The target was a winged helix-turn-helix transcriptional regulator from Bacteroidota, or possibly one domain of it. The binding site spanned several helices and nearby loops, mixing acidic side chains with hydrophobic ones.

Target sequence: MLTSKNPIDFRCSCAITSSLDILGDRWILVIIKQMLIEDVETFKDFLESPEAIATNVLTKRLKLLEEIGLITKSRRPGNNKTNYYHLTKEGLELTPVIVDLAIWSHDNLRTLNPTIGDYEELEHIKSNKAAYCQKLIKNYQEKLTPQ

Starting nanobody: QVQLQESGGGLVQAGGSLRLSCAASERTFRFNYMGWFRQGPGKEREFAAAINANLEIPYYADSVKGRFTISRDNDKNTVYLQMNSLKPDDTAVYYCAATRLWGSDIYDRADKYQYWGQGTQVTVSS

Predicted starting complex, target first:
């Protein structure tokens, strides 16, 4: 359950519409995908990602995600200048949404964007989706635990 | 930062075998792809093999398919390239590489790899 103060002006009581009041811009789910799938953790790495997010947009989106409790911001010992961003438990619960976006786009958007290509890996994922999502979550949580 | 170290290169006669190792400073599941690129004398660097570590799906260049096998060590940070039936044309510096990027156009493109080893020389004599 998200516990942060609410910066969102929700338009109505529909659960699907409410999720889109947060997730329905072109960057929020990209940032979550970059953190989950591509292990992006720092502002610099977000800026250097192929999606090419602008600095001012990234600043606002990371602030929003932190305020609503989908990500945390921290610093590592000995590095007081770099913020590290990580998904919360609630943020990780979007994993099936991210995976279904990849599946749907691969199946439906390749004519419109032929650079998507044919992902052999997505056919494997489709046949084992729940297990794949659990593995993504487990691996993410394991990187947060010192070894 | 991520560091990669190759080992196992050397001189071998045609038809022989070598096993390359690449030790990473992080667990292999933190990368979407780890793999090997090679650069022969007077040639451009080319893709040889890669593995999606989490799905354990391997990919091979046509020139090595059936002769090379890529694998990873479970619970460790090492990727291997078993090279069998070696030919003089396989002579090259072999570079281990890793990337956190994911996509259908990632595994075989050197410009998509974020981390690189120093390379190990493989020489196949006739």
């Amino acid at each position: 359950m998200l516990t942060s103060k609410n910066p969102i002006d929700f338009r109505c009581s529909c659960a699907i519409t409410s999720s889109l009041d947060i997730l329905g811009d072109r960057w929020i789910l990209v940032i979550i995908k970059q953190m989950l799938i591509e292990d992006v953790e720092t502002f610099k790495d977000f800026l250097e990602s192929p999606e090419a997010i602008a600095t001012n947009v990234l600043t606002k989106r990371l602030k929003l995600l932190e305020e609503i409790g989908l990500i945390t911001k921290s610093r590592r010992p000995g590095n007081n200048k770099t913020n590290y961003y990580h998904l919360t438990k609630e943020g990780l619960e979007l994993t099936p949404v991210i995976v279904d976006l990849a599946i749907w786009s691969h199946d439906n958007l390749r004519t419109l964007n032929p650079t998507i290509g044919d992902y052999e890996e997505l056919e494997h994922i489709k046949s084992n989706k729940a297990a794949y999502c659990q593995k993504l979550i487990k691996n993410y949580q394991e990187k947060l635990t010192p070894q | 930062q991520v560091q990669l170290q190759e080992s196992g290169g050397g001189l071998v006669q045609a038809g022989g075998s070598l096993r390359l190792s690449c030790a990473a400073s992080e667990r292999t599941f933190r990368f979407n792809y780890m793999g090997w690129f090679r650069q022969g004398p007077g040639k451009e660097r080319e893709f040889a093999a890669a593995i999606n570590a989490n799905l354990e799906i391997p990919y091979y260049a046509d020139s090595v398919k059936g002769r090379f096998t890529i694998s990873r060590d479970n619970d460790k940070n090492t990727v291997y390239l078993q090279m069998n039936s070696l030919k003089p044309d396989d002579t090259a510096v072999y570079y281990c590489a890793a990337t956190r990027l994911w996509g259908s156009d990632i595994y075989d493109r050197a410009d998509k790899y974020q981390y690189w080893g120093q390379g190990t020389q493989v020489t196949v004599s006739s």

Numbering runs sequentially along each chain, with no antibody scheme. All structures and outcomes here are a model's predictions, plausible but unverified by experiment. Each mutant was built from and compared with the best design so far, called the reference.

The first mutant was F29Y in CDR1, where the phenylalanine rested against target N139 and E142. It was predicted to boost binding. Tyrosine kept both contacts and added a hydrogen bond to E142, probably the source of the gain. This became the reference.

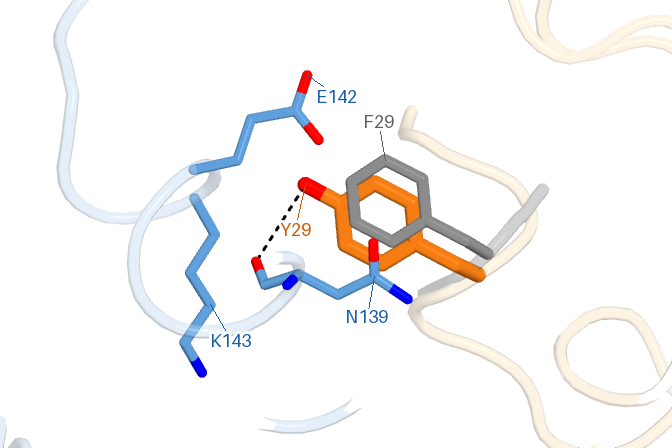
F29Y beside target N139, E142 and K143, with the old side chain gray, the new one orange and target residues blue. The close-ups each come from a single predicted structure, whose polar contacts are dashed; a bond that most other predictions lack is treated as absent in the text.

Next came Y29Q/N32S/A53I. Y29 touched target N139 and E142, N32 in CDR1 hydrogen-bonded to the backbone of target I37, and A53 in CDR2 grazed target K135. The trio was expected to reduce affinity sharply. Q29 retained only N139, S32 and I53 made no lasting contact, and binder W102 lost its hydrogen bond to target E121. Serine may be too short to replace N32, though the blame could not be assigned to one mutation.

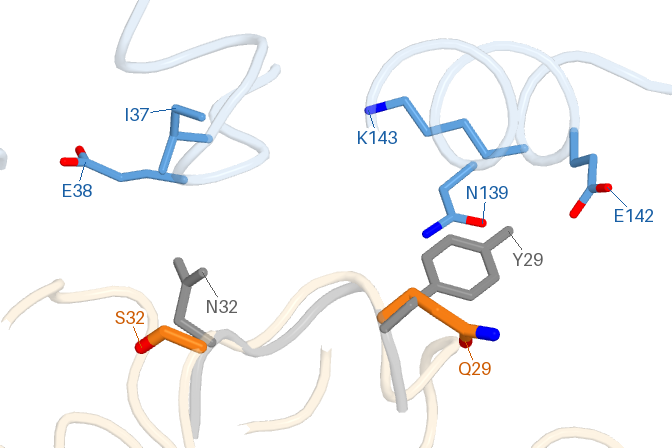
Y29Q and N32S with target I37, E38, N139, E142 and K143.

N54V/R100K/Y107R spanned CDR2 and CDR3. N54 hydrogen-bonded to target N139 and, through its backbone, to K135. R100 touched target E38 and formed a salt bridge with D39, while Y107 had no regular partner. The model predicted a boost in binding. V54 kept the backbone bond and settled against target Y132 and K135, K100 preserved the salt bridge, and R107 made no stable contact. Valine plausibly suited the aromatic ring and the lysine's hydrocarbon stem, but its effect was not isolated. All three mutations were carried forward.

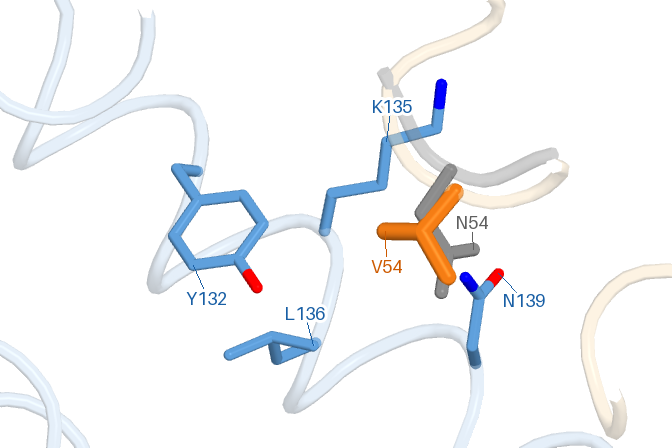
N54V among target Y132, K135, L136 and N139.

In N32H/L101R/G103L, the asparagine bonded to target I37 changed along with two CDR3 residues: L101, which leaned on target P50, and G103, which brushed Y119. This mutant was predicted to diminish binding. Each new residue kept its predecessor's contact, but binder W102 lost its bond to target E121 and its contact with L122, while gaining one with target A102. Larger neighbors on both sides may have shifted the tryptophan.

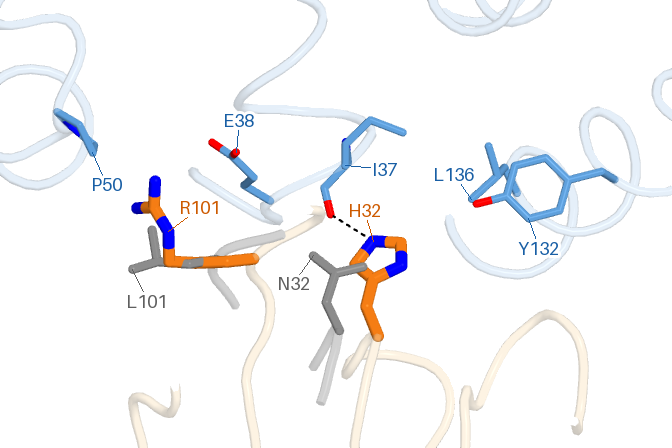
N32H and L101R with target I37, E38, P50, Y132 and L136.

R27F replaced a CDR1 arginine that formed a salt bridge with target E142 and touched Q147. Expected affinity was essentially unchanged, so the reference stayed. F27 only skimmed E142, suggesting that the salt bridge mattered little or that small contact gains in CDR3 offset its loss.

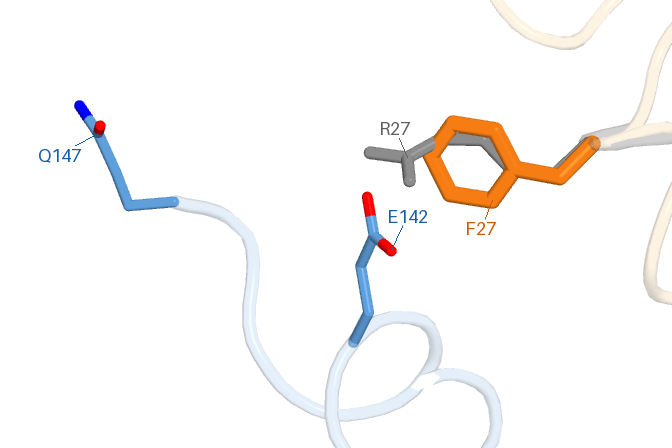
R27F near target E142 and Q147.

Y33E changed a CDR1 tyrosine that lay against target E121 and hydrogen-bonded to it. The mutation was expected to reduce affinity. It put one negative charge beside another, and binder N52 and Y59 also lost contacts with E121. Repulsion probably disturbed the whole polar cluster around this glutamate.

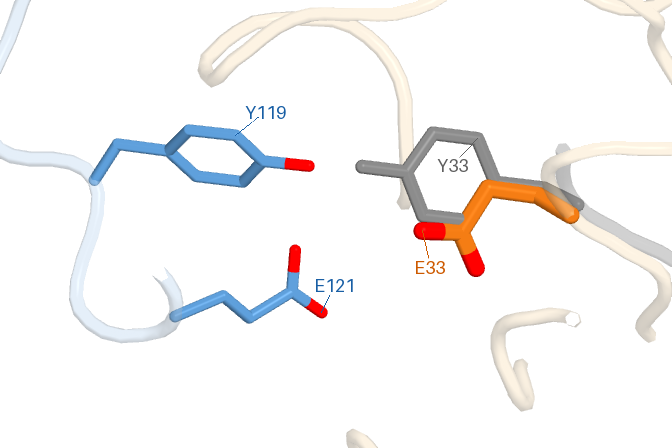
Y33E with target Y119 and E121.

R30D/N52Y/R107S followed. R30 in CDR1 formed salt bridges with target D39 and E41, N52 in CDR2 hydrogen-bonded to target E121, and R107 had no consistent contact. Binding was predicted to diminish. D30 lost the salt bridges, Y52 moved its hydrogen bond to target Y132, and S107 stayed unengaged. Binder L55 also lost contact with target E121 and I125. An aspartate facing an acidic loop was a likely liability, though the bulkier Y52 may have contributed.

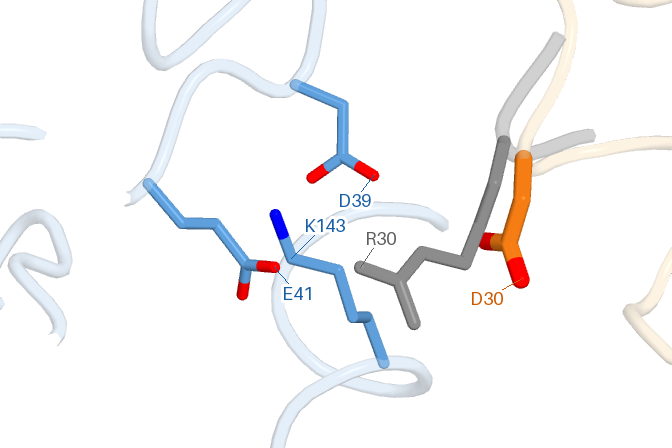
R30D facing target D39, E41 and K143.

Y29S/A53L/R109N altered Y29, which in this reference touched only target N139, and two residues without lasting contacts, A53 and CDR3's R109. The combination was expected to enhance affinity. S29 still met N139, L53 grazed target K135, and N109 found no partner. More happened elsewhere: binder V54 reached target L136 while losing its backbone bond to K135, L55 gained contact with target H124, and W102 switched its hydrogen bond from target E121 to Y132. Binder L101 left target P50. A better seating of CDR2 may explain the gain, and this mutant became the reference.

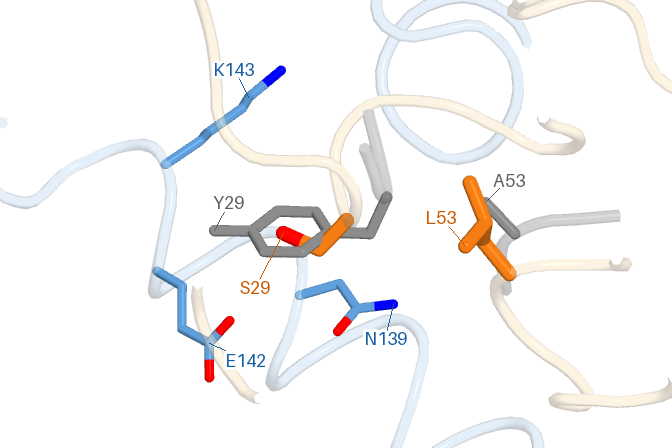
Y29S and A53L with target N139, E142 and K143.

R30K exchanged the arginine that paired with target D39 and E41, and touched K143, for another positive residue. The predicted result was greatly diminished binding. Lysine kept both salt bridges, although binder L55 lost contact with target I125. The contacts hardly explained so large a drop, but arginine's broad, flat guanidinium group may offer a geometry that lysine cannot match.

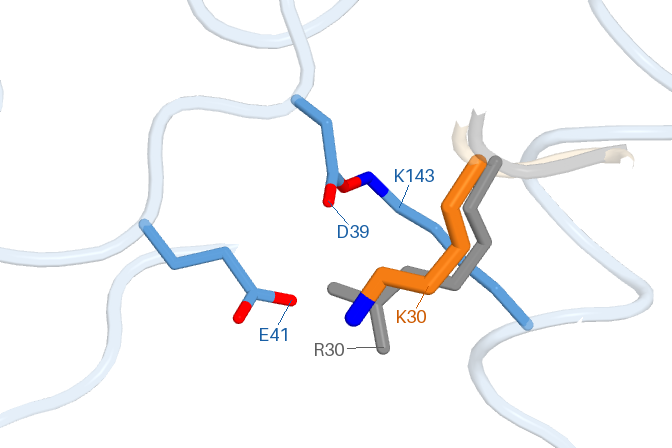
R30K beside target D39, E41 and K143.

S29L put leucine where serine sat against target N139. This was expected to reduce affinity substantially. L29 made only glancing contact with N139, and neighboring R30 lost its salt bridge to target E41. Size alone was an unlikely cause, since tyrosine had done well here earlier. Leucine's branched, nonpolar shape may have fitted this polar spot poorly and nudged CDR1.

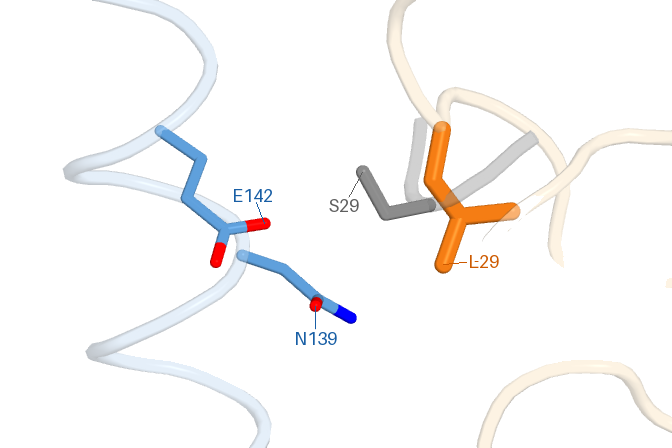
S29L near target N139 and E142.

Y33E/L55F/E56D combined the earlier change at Y33, the partner of target E121, with two in CDR2. L55 nestled among target E121, H124, I125 and Y132, and E56 formed a salt bridge with target K135. Binding was predicted to diminish severely. The model could not place the nanobody reliably, leaving no new contacts to interpret. Y33E had already been unfavorable alone, and a rigid ring at 55 or a shorter acid at 56 may have compounded it.

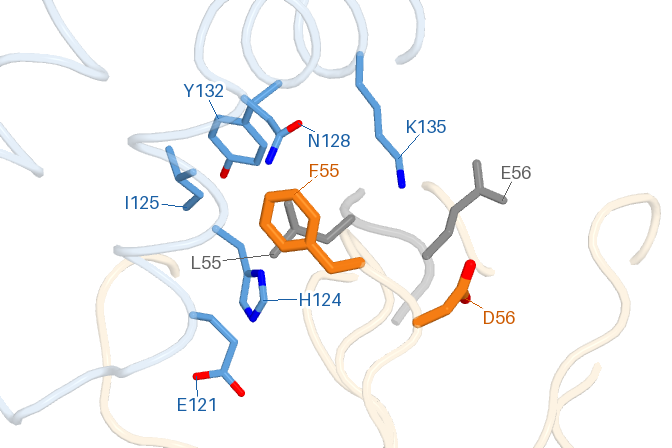
L55F and E56D with target E121, H124, I125, N128, Y132 and K135.

Y33V/E56K/Y59F changed two tyrosines that hydrogen-bonded to target E121, the second in CDR2, and the glutamate paired with target K135. A large reduction in affinity was expected, and no trustworthy binding arrangement emerged. Neither valine nor phenylalanine has the hydroxyl those bonds needed, and K56 would face another lysine. Any of these could have contributed.

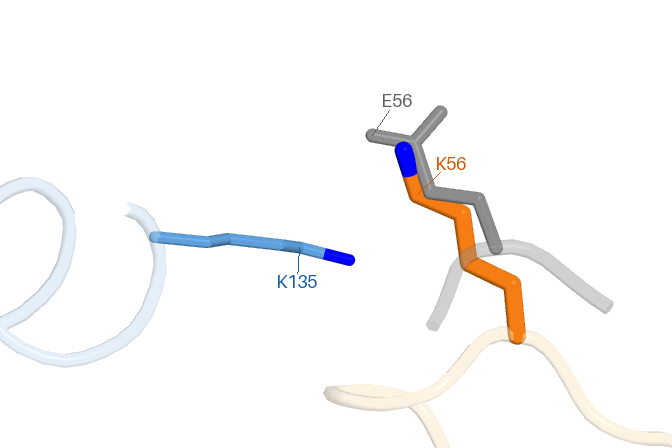
E56K beside target K135.

In R27S/N32V/G103M, R27 by now only brushed target E142, T145 and Q147, N32 bonded to the backbone of target I37, and G103 grazed target Y119. The mutant was predicted to diminish binding greatly. S27 and M103 had no persistent contacts, and V32 merely skimmed I37. The lost hydrogen bond was a reasonable suspect, as was the loss of glycine's flexibility beside W102.

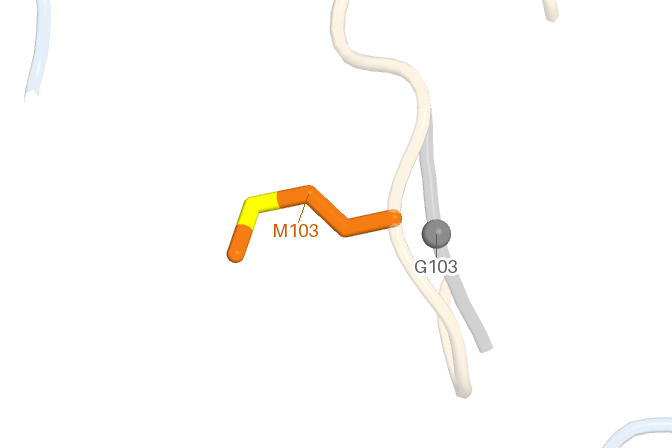
G103M, with no target residue near enough to be drawn.

R27Y/L55N/S104T involved the lightly engaged R27, the leucine between target H124, I125 and Y132, and S104 in CDR3. That serine hydrogen-bonded to the backbone of target I116 and lay against G117 and Y119. Affinity was expected to fall steeply, and the complex could not be modelled with confidence. Polar asparagine probably suited the leucine's hydrophobic surroundings poorly, while threonine's extra methyl may have crowded the target loop.

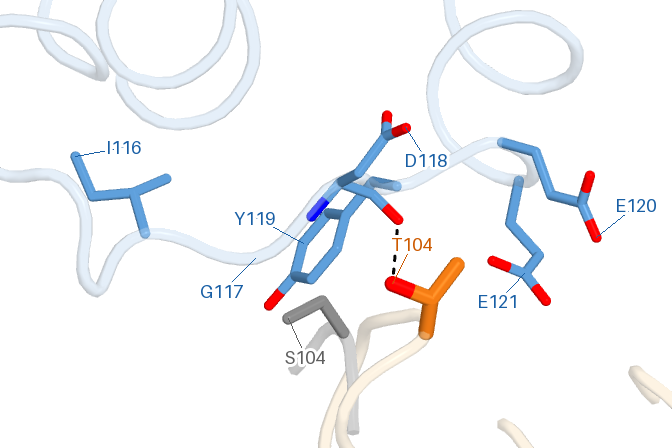
S104T alongside target I116, G117, D118, Y119, E120 and E121.

L55F/W102F/S104R changed the same leucine and serine together with binder W102, which contacted target I37, A102 and Y119 and hydrogen-bonded to Y119 and Y132. The prediction was for much diminished binding, again with the nanobody's placement uncertain. Phenylalanine lacks tryptophan's ring NH and some of its surface, and arginine is far larger than serine, but the three effects could not be separated.

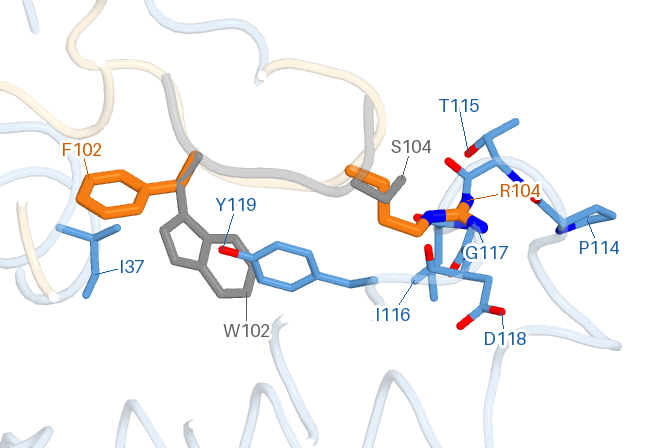
W102F and S104R, overlaid on the reference's pose, with target I37, P114, T115, I116, G117, D118 and Y119.

The best design overall was therefore the Y29S/A53L/R109N mutant, which differed from the start by F29S/A53L/N54V/R100K/Y107R/R109N. It was predicted to bind far better than the starting nanobody, with a confidently modelled interface in which R107 also formed a salt bridge with target E120.

Final sequence: QVQLQESGGGLVQAGGSLRLSCAASERTSRFNYMGWFRQGPGKEREFAAAINLVLEIPYYADSVKGRFTISRDNDKNTVYLQMNSLKPDDTAVYYCAATKLWGSDIRDNADKYQYWGQGTQVTVSS

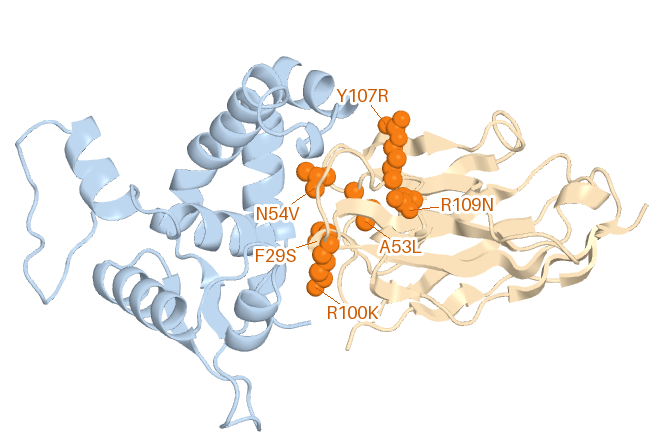
The final complex, with the target pale blue, the binder pale orange and side chains that differ from the start as orange spheres.

Against this target, the predictions favored positive charge facing the acidic D39 and E41, with arginine specifically at binder position 30 and lysine acceptable at 100. Around target E121 they favored neutral hydrogen-bond donors, namely binder Y33, N52 and Y59. Aliphatic V54 and L55 suited the target surface formed by H124, I125, Y132 and L136, with binder E56 pairing with K135 at its edge. Binder W102 supplied a large aromatic contact, while N32 and S104 bonded to the target backbone. Support for most of these choices came from contacts and combined mutations, so it was weaker than for R30 and Y33, which were tested alone.

The predictions argued against an acid at binder position 33, lysine at 30 and leucine at 29, where tyrosine and serine both appeared in improved designs. Less directly, they disfavored an acid at 30, larger residues at 103, and replacing N32, L55, W102 or S104.